Designing a minibinder against a YbgC/FadM family thioesterase

The target is a YbgC/FadM family acyl-CoA thioesterase from unclassified Campylobacteraceae.

Target sequence: MKIRVYYKDTDCGGIVYHARYLDFCEMARSELFFSRGKSPTRDGCHFAIKKIEADYIAPAKLGEMLEVRTQPAQIKHTSFSLHHEIYRDEKLLFAMDIVLVNLCQDGRPHAIHEEDRAFFKQLMA

Starting binder sequence: SDDDDPNTVRARAGGVDVVVNLKKKRFSVDVENPPPGSKLTPKLYTTSKGRPVLNVMYDDPDDARSFRFESDPAGRVDSVKLNGKDVEVN

Predicted starting complex, target first:
């Protein structure tokens, strides 16, 4: 997923706010569903964040073209994990591991839908 | 691995466990049992005085928590706040 850095993403010195890297990753992981005509929220269920590990490696600047790479890492019964990386060309700028739990209307973890599980398994290396 | 790093600082409250190294610009947050409607919002930034900060907002419908870690410009944490109140720094 490619993203242009705009003024709204940067401080007055043209450096991307650290908070924007998390937003870029969220957009990319939502595209795992939207690109298949699905939604990450369906039938009263949503994914809640269980864990984040983040590493801010190098800055990005106004006008740069970034690439967000998203890779499923592990799939459990009610949770899954993703690895996000943000590149400028071949240079790694940001890395994150995230664990998400499928929570539904009863407030409890539920099994990940088989269609999503199968898709994530296809994406796993 | 990072447990021996003198710039790594941990705070835990209400099932939320935060570990940060502001010199390396790394953090982790683990929420033991996230309830429905909870929202985790970590923000890493630098103040106008050049002081790195990690602010973690955990917005639970029943119990909101805020963690703030602030360091000197070299990345040594010298302030940790839970819900705006100072706690001891290791």
């Amino acid at each position: 997923m490619k993203i242009r850095v705009y003024y709204k993403d940067t401080d007055c010195g043209g450096i991307v706010y650290h908070a924007r890297y998390l937003d870029f990753c969220e957009m990319a992981r939502s595209e795992l569903f939207f690109s298949r005509g699905k939604s990450p929220t369906r039938d009263g269920c949503h994914f809640a964040i269980k864990k984040i590990e983040a590493d801010y490696i190098a800055p990005a600047k106004l006008g740069e073209m970034l690439e967000v790479r998203t890779q499923p890492a592990q799939i459990k019964h009610t949770s899954f994990s993703l690895h996000h990386e943000i590149y400028r060309d071949e240079k790694l700028l940001f890395a994150m591991d995230i664990v998400l739990v499928n929570l539904c209307q009863d407030g409890r973890p539920h099994a990940i839908h088989e269609e999503d599980r199968a898709f994530f398994k296809q994406l796993m290396a | 691995s990072d447990d021996d790093d003198p710039n790594t600082v941990r705070a835990r409250a209400g099932g939320v466990d935060v570990v940060v190294n502001l010199k390396k610009k790394r953090f982790s947050v683990d929420v033991e049992n996230p309830p429905p409607g909870s929202k985790l919002t970590p923000k890493l930034y630098t103040t106008s005085k050049g002081r790195p900060v990690l602010n973690v907002m955990y917005d639970d419908p029943d119990d909101a928590r805020s963690f703030r870690f602030e360091s000197d410009p070299a990345g040594r944490v010298d302030s940790v706040k839970l819900n705006g109140k100072d706690v001891e720094v290791n």

Nothing here was measured: every structure and every effect on binding comes from computational prediction.

1. With tryptophan in place of the binder's loop residue Pro34, predicted binding was unchanged. The proline had rested against target Lys50. The indole kept that contact, reached Val101, Leu103 and Pro109, and hydrogen bonded to the Ile49 backbone. Binder Pro36 lost contact with target Gly107, however, which may have offset the gains. The starting design remained the template, the best so far on which new swaps were made.

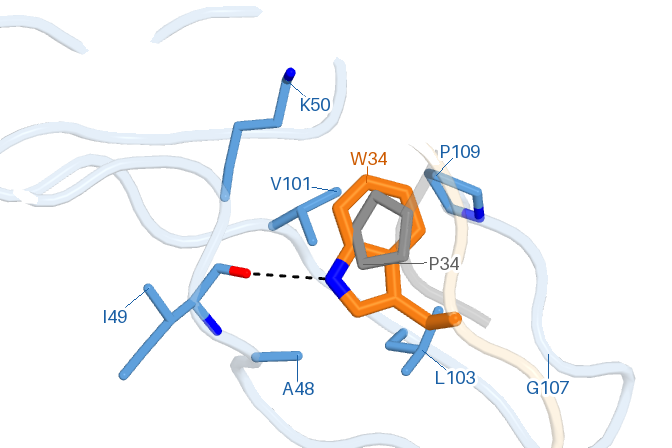
Tryptophan in place of Pro34 near target Lys50, Val101 and Leu103, with the old side chain gray, the new one orange and target residues blue. Only one of the repeated predictions is pictured each time, with dashes for its possible hydrogen bonds; some don't hold up in repeat predictions, and the text doesn't count them.

2. Phenylalanine in place of Leu44, on the binder's fourth strand, made no real difference to predicted affinity. Both side chains lay against target His18 and Tyr56. Binder Leu40 shifted from target Ile49 to Leu22, binder Pro42 picked up target Ala19, and binder Lys25 left His18. The aromatic ring seemed only to reshuffle the packing, and it was not kept.

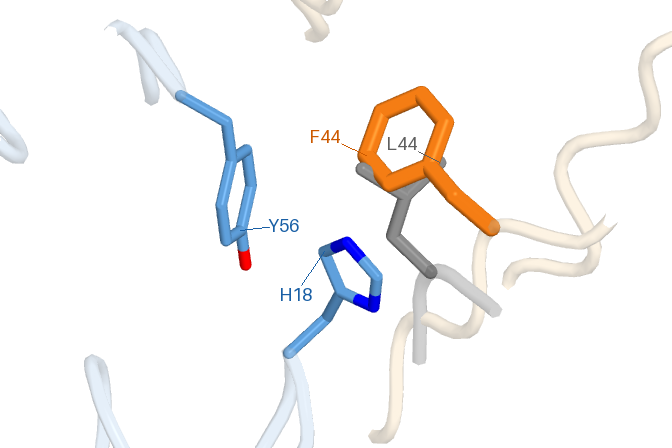
Phenylalanine in place of Leu44, beside target His18 and Tyr56.

3. Valine in place of Lys25 on the third strand, together with proline in place of loop residue Glu32, came out level with the template. Val25 kept the backbone hydrogen bond to target Tyr56 and packed against that residue instead of His18. Position 32 only grazed target Lys50 either way. Binder Pro34 gained target Ala48 and Val101, while Lys50 lost its salt bridge to binder Asp30 and a hydrogen bond from binder Val31. Neither swap was retained.

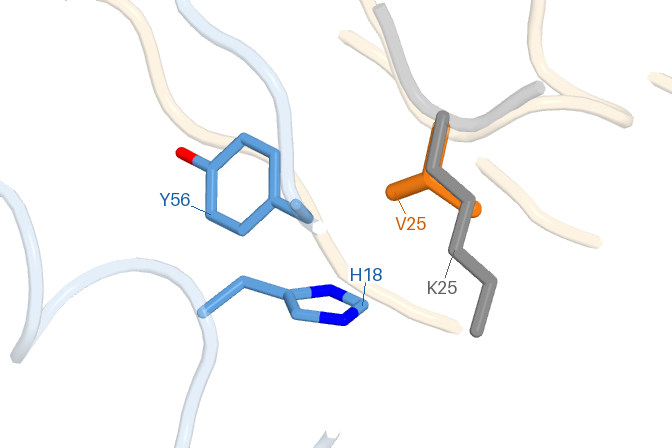
Valine in place of Lys25, with target His18 and Tyr56.

4. A design with arginine in place of Ser28 (third strand) and leucine in place of Pro42 (fourth strand) was predicted to bind far worse. Ser28 had sat against target Glu53, and Pro42 against Leu22. Now the binder docked differently: Arg28 formed a salt bridge with target Asp23 but lay near the like-charged Arg20, and Leu42 paired its backbone with target Ile52. Either swap could have upset the original arrangement.

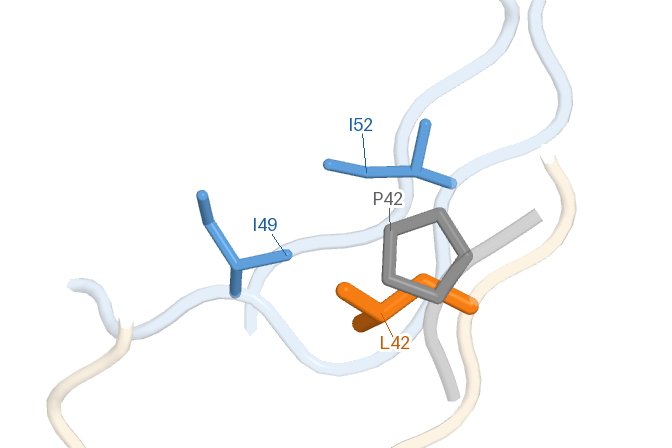
Leucine in place of Pro42 near target Ile49 and Ile52, with the old binder laid onto the new pose.

5. Tyrosine in place of Phe27 on the third strand, along with leucine in place of loop residue Pro35, was expected to enhance affinity. Phe27 had packed against target Ile52, Ala54 and Tyr56 and paired its backbone with Ala54. Tyr27 gave up Ile52, kept the rest and added a hydrogen bond to Tyr56. Binder Leu44 gained a backbone hydrogen bond to target His18, and binder Leu40 left target Ile49. Position 35 hardly touched target Leu103 before or after, so the new hydroxyl is the more tempting explanation, although it was never tested alone. This design became the template.

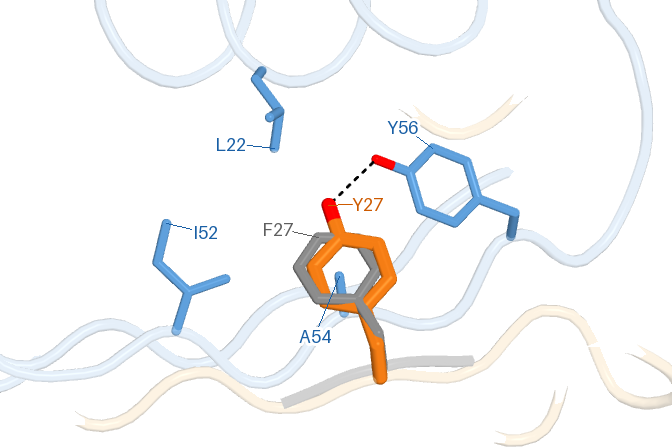
Tyrosine in place of Phe27, among target Leu22, Ile52, Ala54 and Tyr56.

6. Glutamate in place of Val31, at the end of the third strand, was predicted to diminish binding sharply. Val31 had hydrogen bonded to target Lys50 through its backbone, and the variant could not be docked with confidence. An acid beside a lysine looks attractive, but glutamate favors strands less than valine does and may have loosened the pairing.

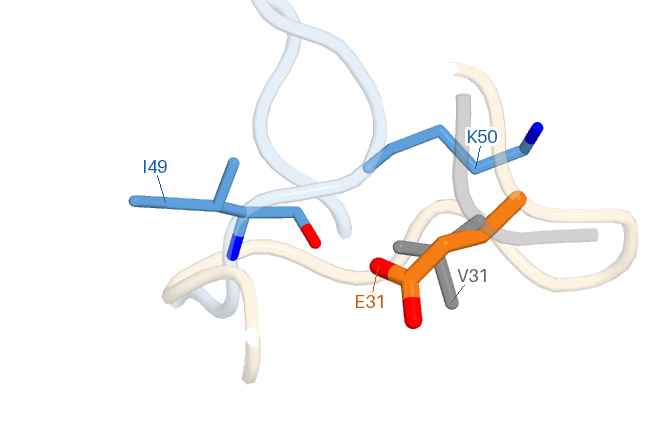
Glutamate in place of Val31 near target Ile49 and Lys50, with the variant laid onto the earlier design's pose.

7. Proline in place of Leu40, on the fourth strand, came out far behind in the prediction. In this template the leucine packed against target Ile52. The proline touched Ile49 instead, and binder Pro42 moved onto Ile52. Proline has a shorter reach and no backbone NH, so it may have both weakened the packing and distorted the strand.

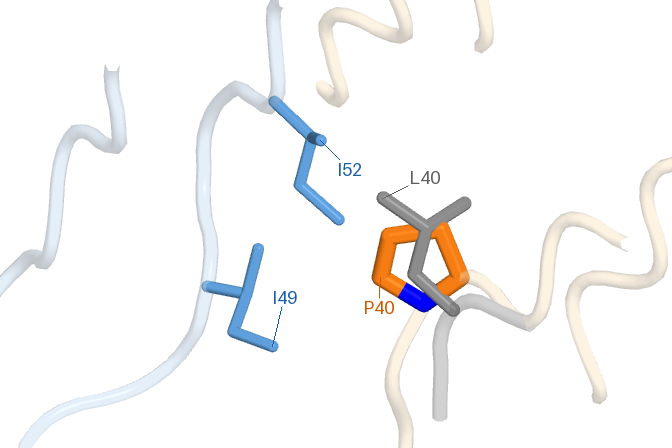
Proline in place of Leu40, with target Ile49 and Ile52.

8. With alanine in place of Leu40, predicted binding was reduced, though less severely than with proline. Ala40 made no consistent contact with the target, and binder Pro42 again took up target Ile52 without making good the loss. This single swap suggests that the position needs a hydrophobic side chain long enough to reach across.

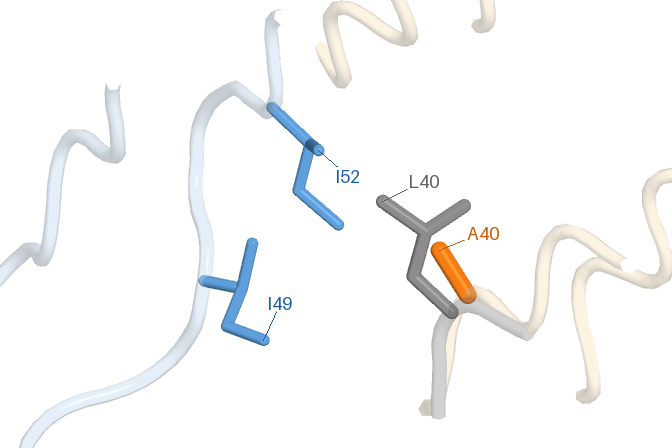
Alanine in place of Leu40, with target Ile49 and Ile52.

9. Leucine in place of loop residue Lys24, combined with aspartate in place of Arg26 on the third strand, was expected to reduce affinity greatly. Lys24 had only brushed target Asp55 and Tyr56, whereas Arg26 had packed against Asp55 and formed a salt bridge with it. No reliable complex emerged. Setting one carboxylate opposite another is the likely cause, but the leucine may have contributed.

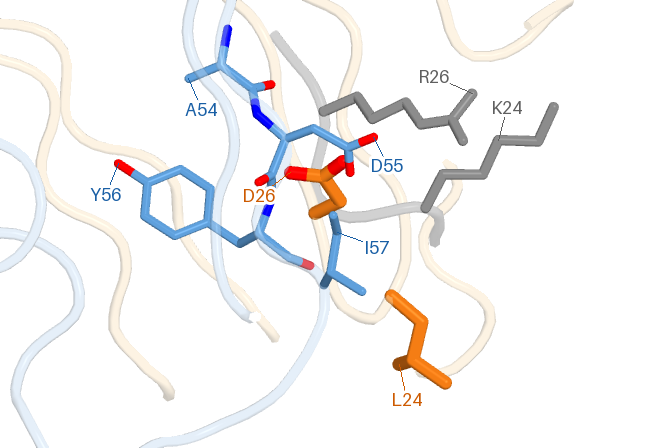
Aspartate in place of Arg26 and leucine in place of Lys24 near target Asp55 and Tyr56, with the variant laid onto the earlier design's pose.

10. The design with aspartate in place of Tyr27 was predicted to bind much worse. The ring had covered target Ala54 and Tyr56 in the middle of the paired strand, and without it the binder had no dependable placement. A short acid probably cannot fill that largely nonpolar space, and its charge would be costly to bury.

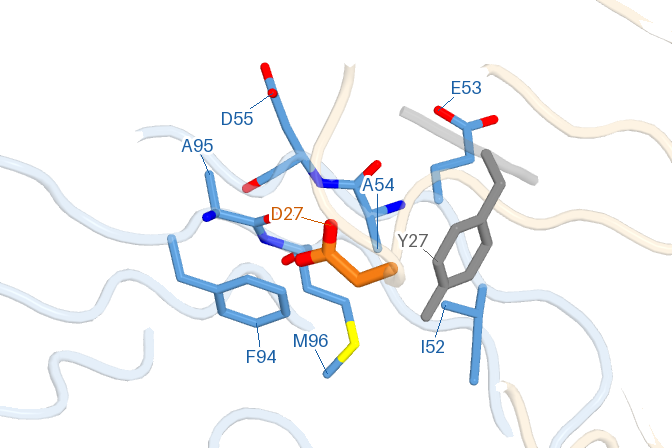
Aspartate in place of Tyr27 near target Ile52, Ala54 and Asp55, with the variant laid onto the earlier design's pose.

11. Glutamine in place of Arg26 and methionine in place of Leu35 left predicted binding about where it was. Gln26 still lay against target Asp55, with a hydrogen bond replacing the salt bridge, and Met35 stayed at the fringe of target Leu103. A neutral donor thus appeared able to stand in for the positive charge. The template did not change.

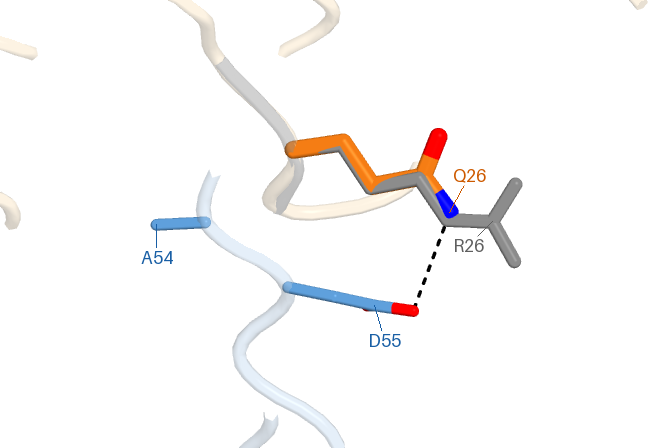
Glutamine in place of Arg26, with target Ala54 and Asp55.

12. For tryptophan in place of Glu32 with histidine in place of Leu44, predicted affinity was essentially the same. Even the large Trp32 only skimmed target Lys50. His44 kept target Tyr56 but lost the leucine's contacts with His18. Binder Tyr27 moved its hydrogen bond from Tyr56 to His18 and packed against His18 and Ile52. These exchanges apparently balanced, and neither swap was carried forward.

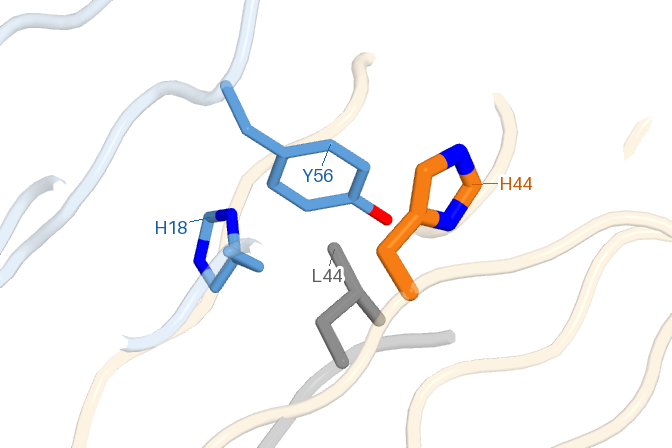
Histidine in place of Leu44, beside target His18 and Tyr56.

13. Arginine in place of Lys25 plus asparagine in place of Leu40 came out behind in the prediction. Arg25 preserved the backbone pairing with target Tyr56 and hydrogen bonded to His18, where the lysine had simply packed. Asn40 lost the leucine's hold on target Ile52 and only grazed it and Ile49. Given the alanine result, I would suspect position 40, though this pair cannot settle it.

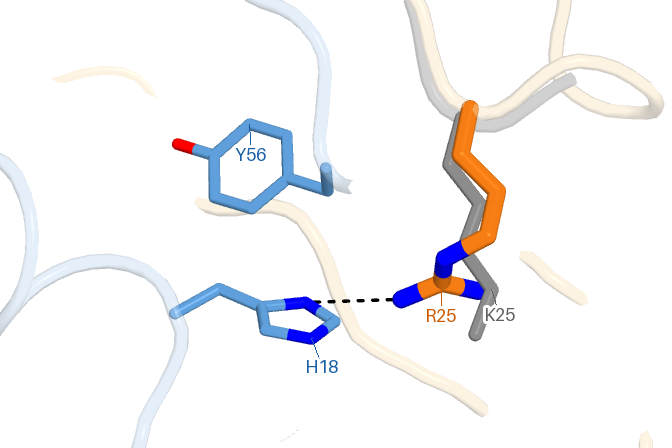
Arginine in place of Lys25, with target His18 and Tyr56.

14. Alanine in place of Arg26 was predicted to diminish binding. The methyl group still touched target Asp55, but the salt bridge was gone. Since the glutamine design had held level, the position seems to need a side chain that can donate a hydrogen bond to the carboxylate, charged or not.

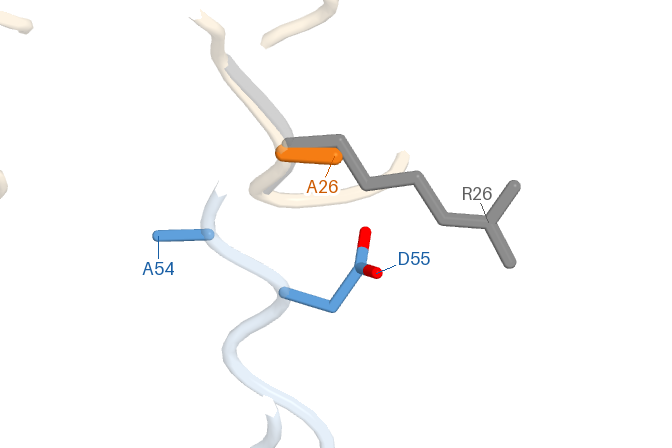
Alanine in place of Arg26, with target Ala54 and Asp55.

15. With alanine in place of Val31 and valine in place of Glu32, predicted binding was greatly reduced. Ala31 stayed paired with the backbone of target Lys50 but lost a further hydrogen bond to that residue, while position 32 remained peripheral. Binder Leu40 also came off target Ile52. Design 3 had lost the same hydrogen bond harmlessly, so a better guess is that the branched Val31 supports the strand and nearby packing. A role for Val32 cannot be excluded.

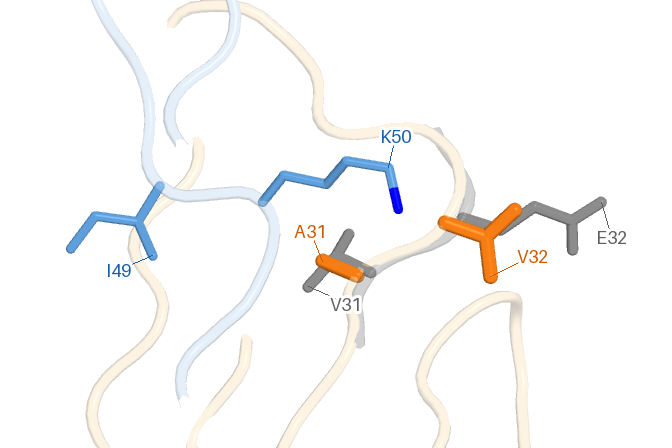
Alanine in place of Val31 and valine in place of Glu32, near target Ile49 and Lys50.

16. Tyrosine in place of Val29 (third strand) and serine in place of Leu44 together came out well behind in the prediction, by a large margin. Tyr29 kept the backbone pairing with target Ile52 and packed against it, while binder Leu40 lost that contact, perhaps crowded out by the ring. Ser44 touched target His18 but no longer Tyr56. Binder Arg26 gained a salt bridge to target Glu53, and binder Pro42 gained target His18 and Ala19, without rescuing the design. The two swaps' effects cannot be separated.

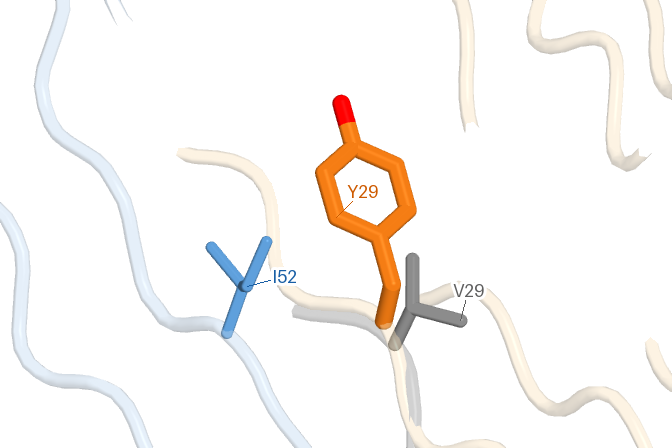
Tyrosine in place of Val29, beside target Ile52.

17. Aspartate in place of Leu44 was predicted to boost binding. The leucine had packed against target His18 and Tyr56 and reached His18 with a backbone hydrogen bond. Asp44 kept the Tyr56 contact and hydrogen bonded to His18, for which a carboxylate is a natural partner. Binder Tyr27 switched its hydrogen bond from Tyr56 to His18 and packed against His18 and Ile52. The same shift had brought no net gain in design 12, which points to the aspartate's own bond as the difference. This became the template.

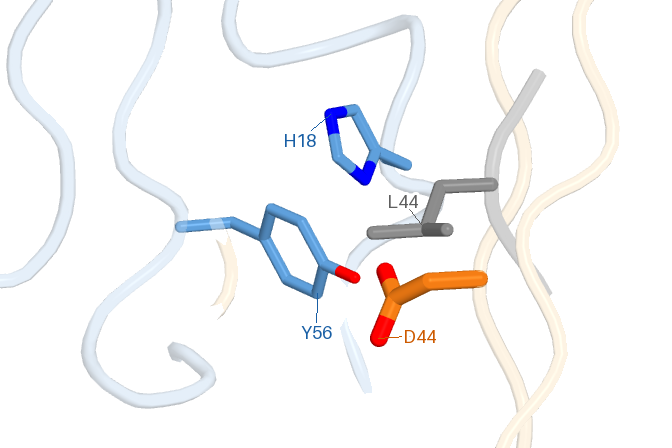
Aspartate in place of Leu44, beside target His18 and Tyr56.

18. Glutamate in place of Val29, with threonine in place of Leu54 on the fifth strand, was predicted to bind far worse. Val29 had paired with and packed against target Ile52, and binder Leu54 had touched target Tyr56. The prediction gave no trustworthy docking. A charge against Ile52 is a plausible cause, as is the loss of leucine's bulk, and neither was tested alone.

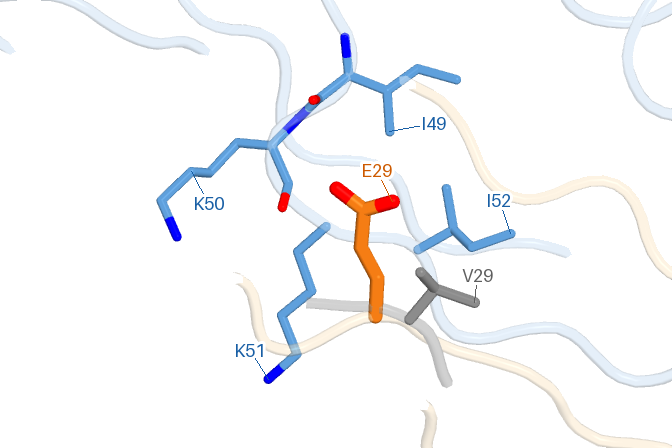
Glutamate in place of Val29 near target Lys50 and Ile52, with the variant laid onto the earlier design's pose.

Design 17 was the best overall, with tyrosine in place of Phe27, leucine in place of Pro35 and aspartate in place of Leu44. It was predicted to bind far better than the start, with a confidently modelled interface.

Final binder sequence: SDDDDPNTVRARAGGVDVVVNLKKKRYSVDVENPLPGSKLTPKDYTTSKGRPVLNVMYDDPDDARSFRFESDPAGRVDSVKLNGKDVEVN

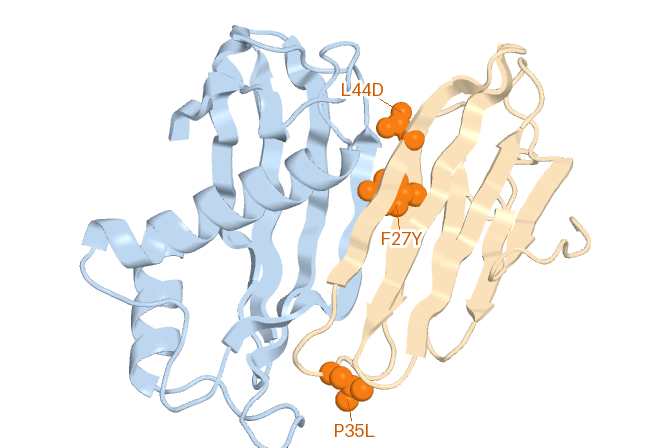
The whole final complex, with the target pale blue, the binder pale orange and side chains that differ from the start as orange spheres.

For this target, the predictions favor a binder strand that pairs through the backbones of residues 25, 27, 29 and 31 with target Tyr56, Ala54, Ile52 and Lys50. Binder position 27 does best with an aromatic ring over that strand, with tyrosine also able to hydrogen bond to target His18. Valines at 29 and 31 and a leucine at 40, reaching target Ile52 and Leu22, are worth keeping. Among the polar contacts, the predictions favor a donor such as arginine or glutamine at binder position 26, facing target Asp55, and aspartate at 44, facing target His18.

Binder positions 25, 32, 34 and 35 tolerated some swaps, but extra bulk in the loop brought no predicted gain. The things to avoid are acids at 27 or 31 and probably at 26 or 29, alanine at 26, and short side chains or proline at 40. Binder Ser28, Pro42 and Leu54 were changed only in pairs that fared badly in the prediction, so leaving them alone is the cautious choice.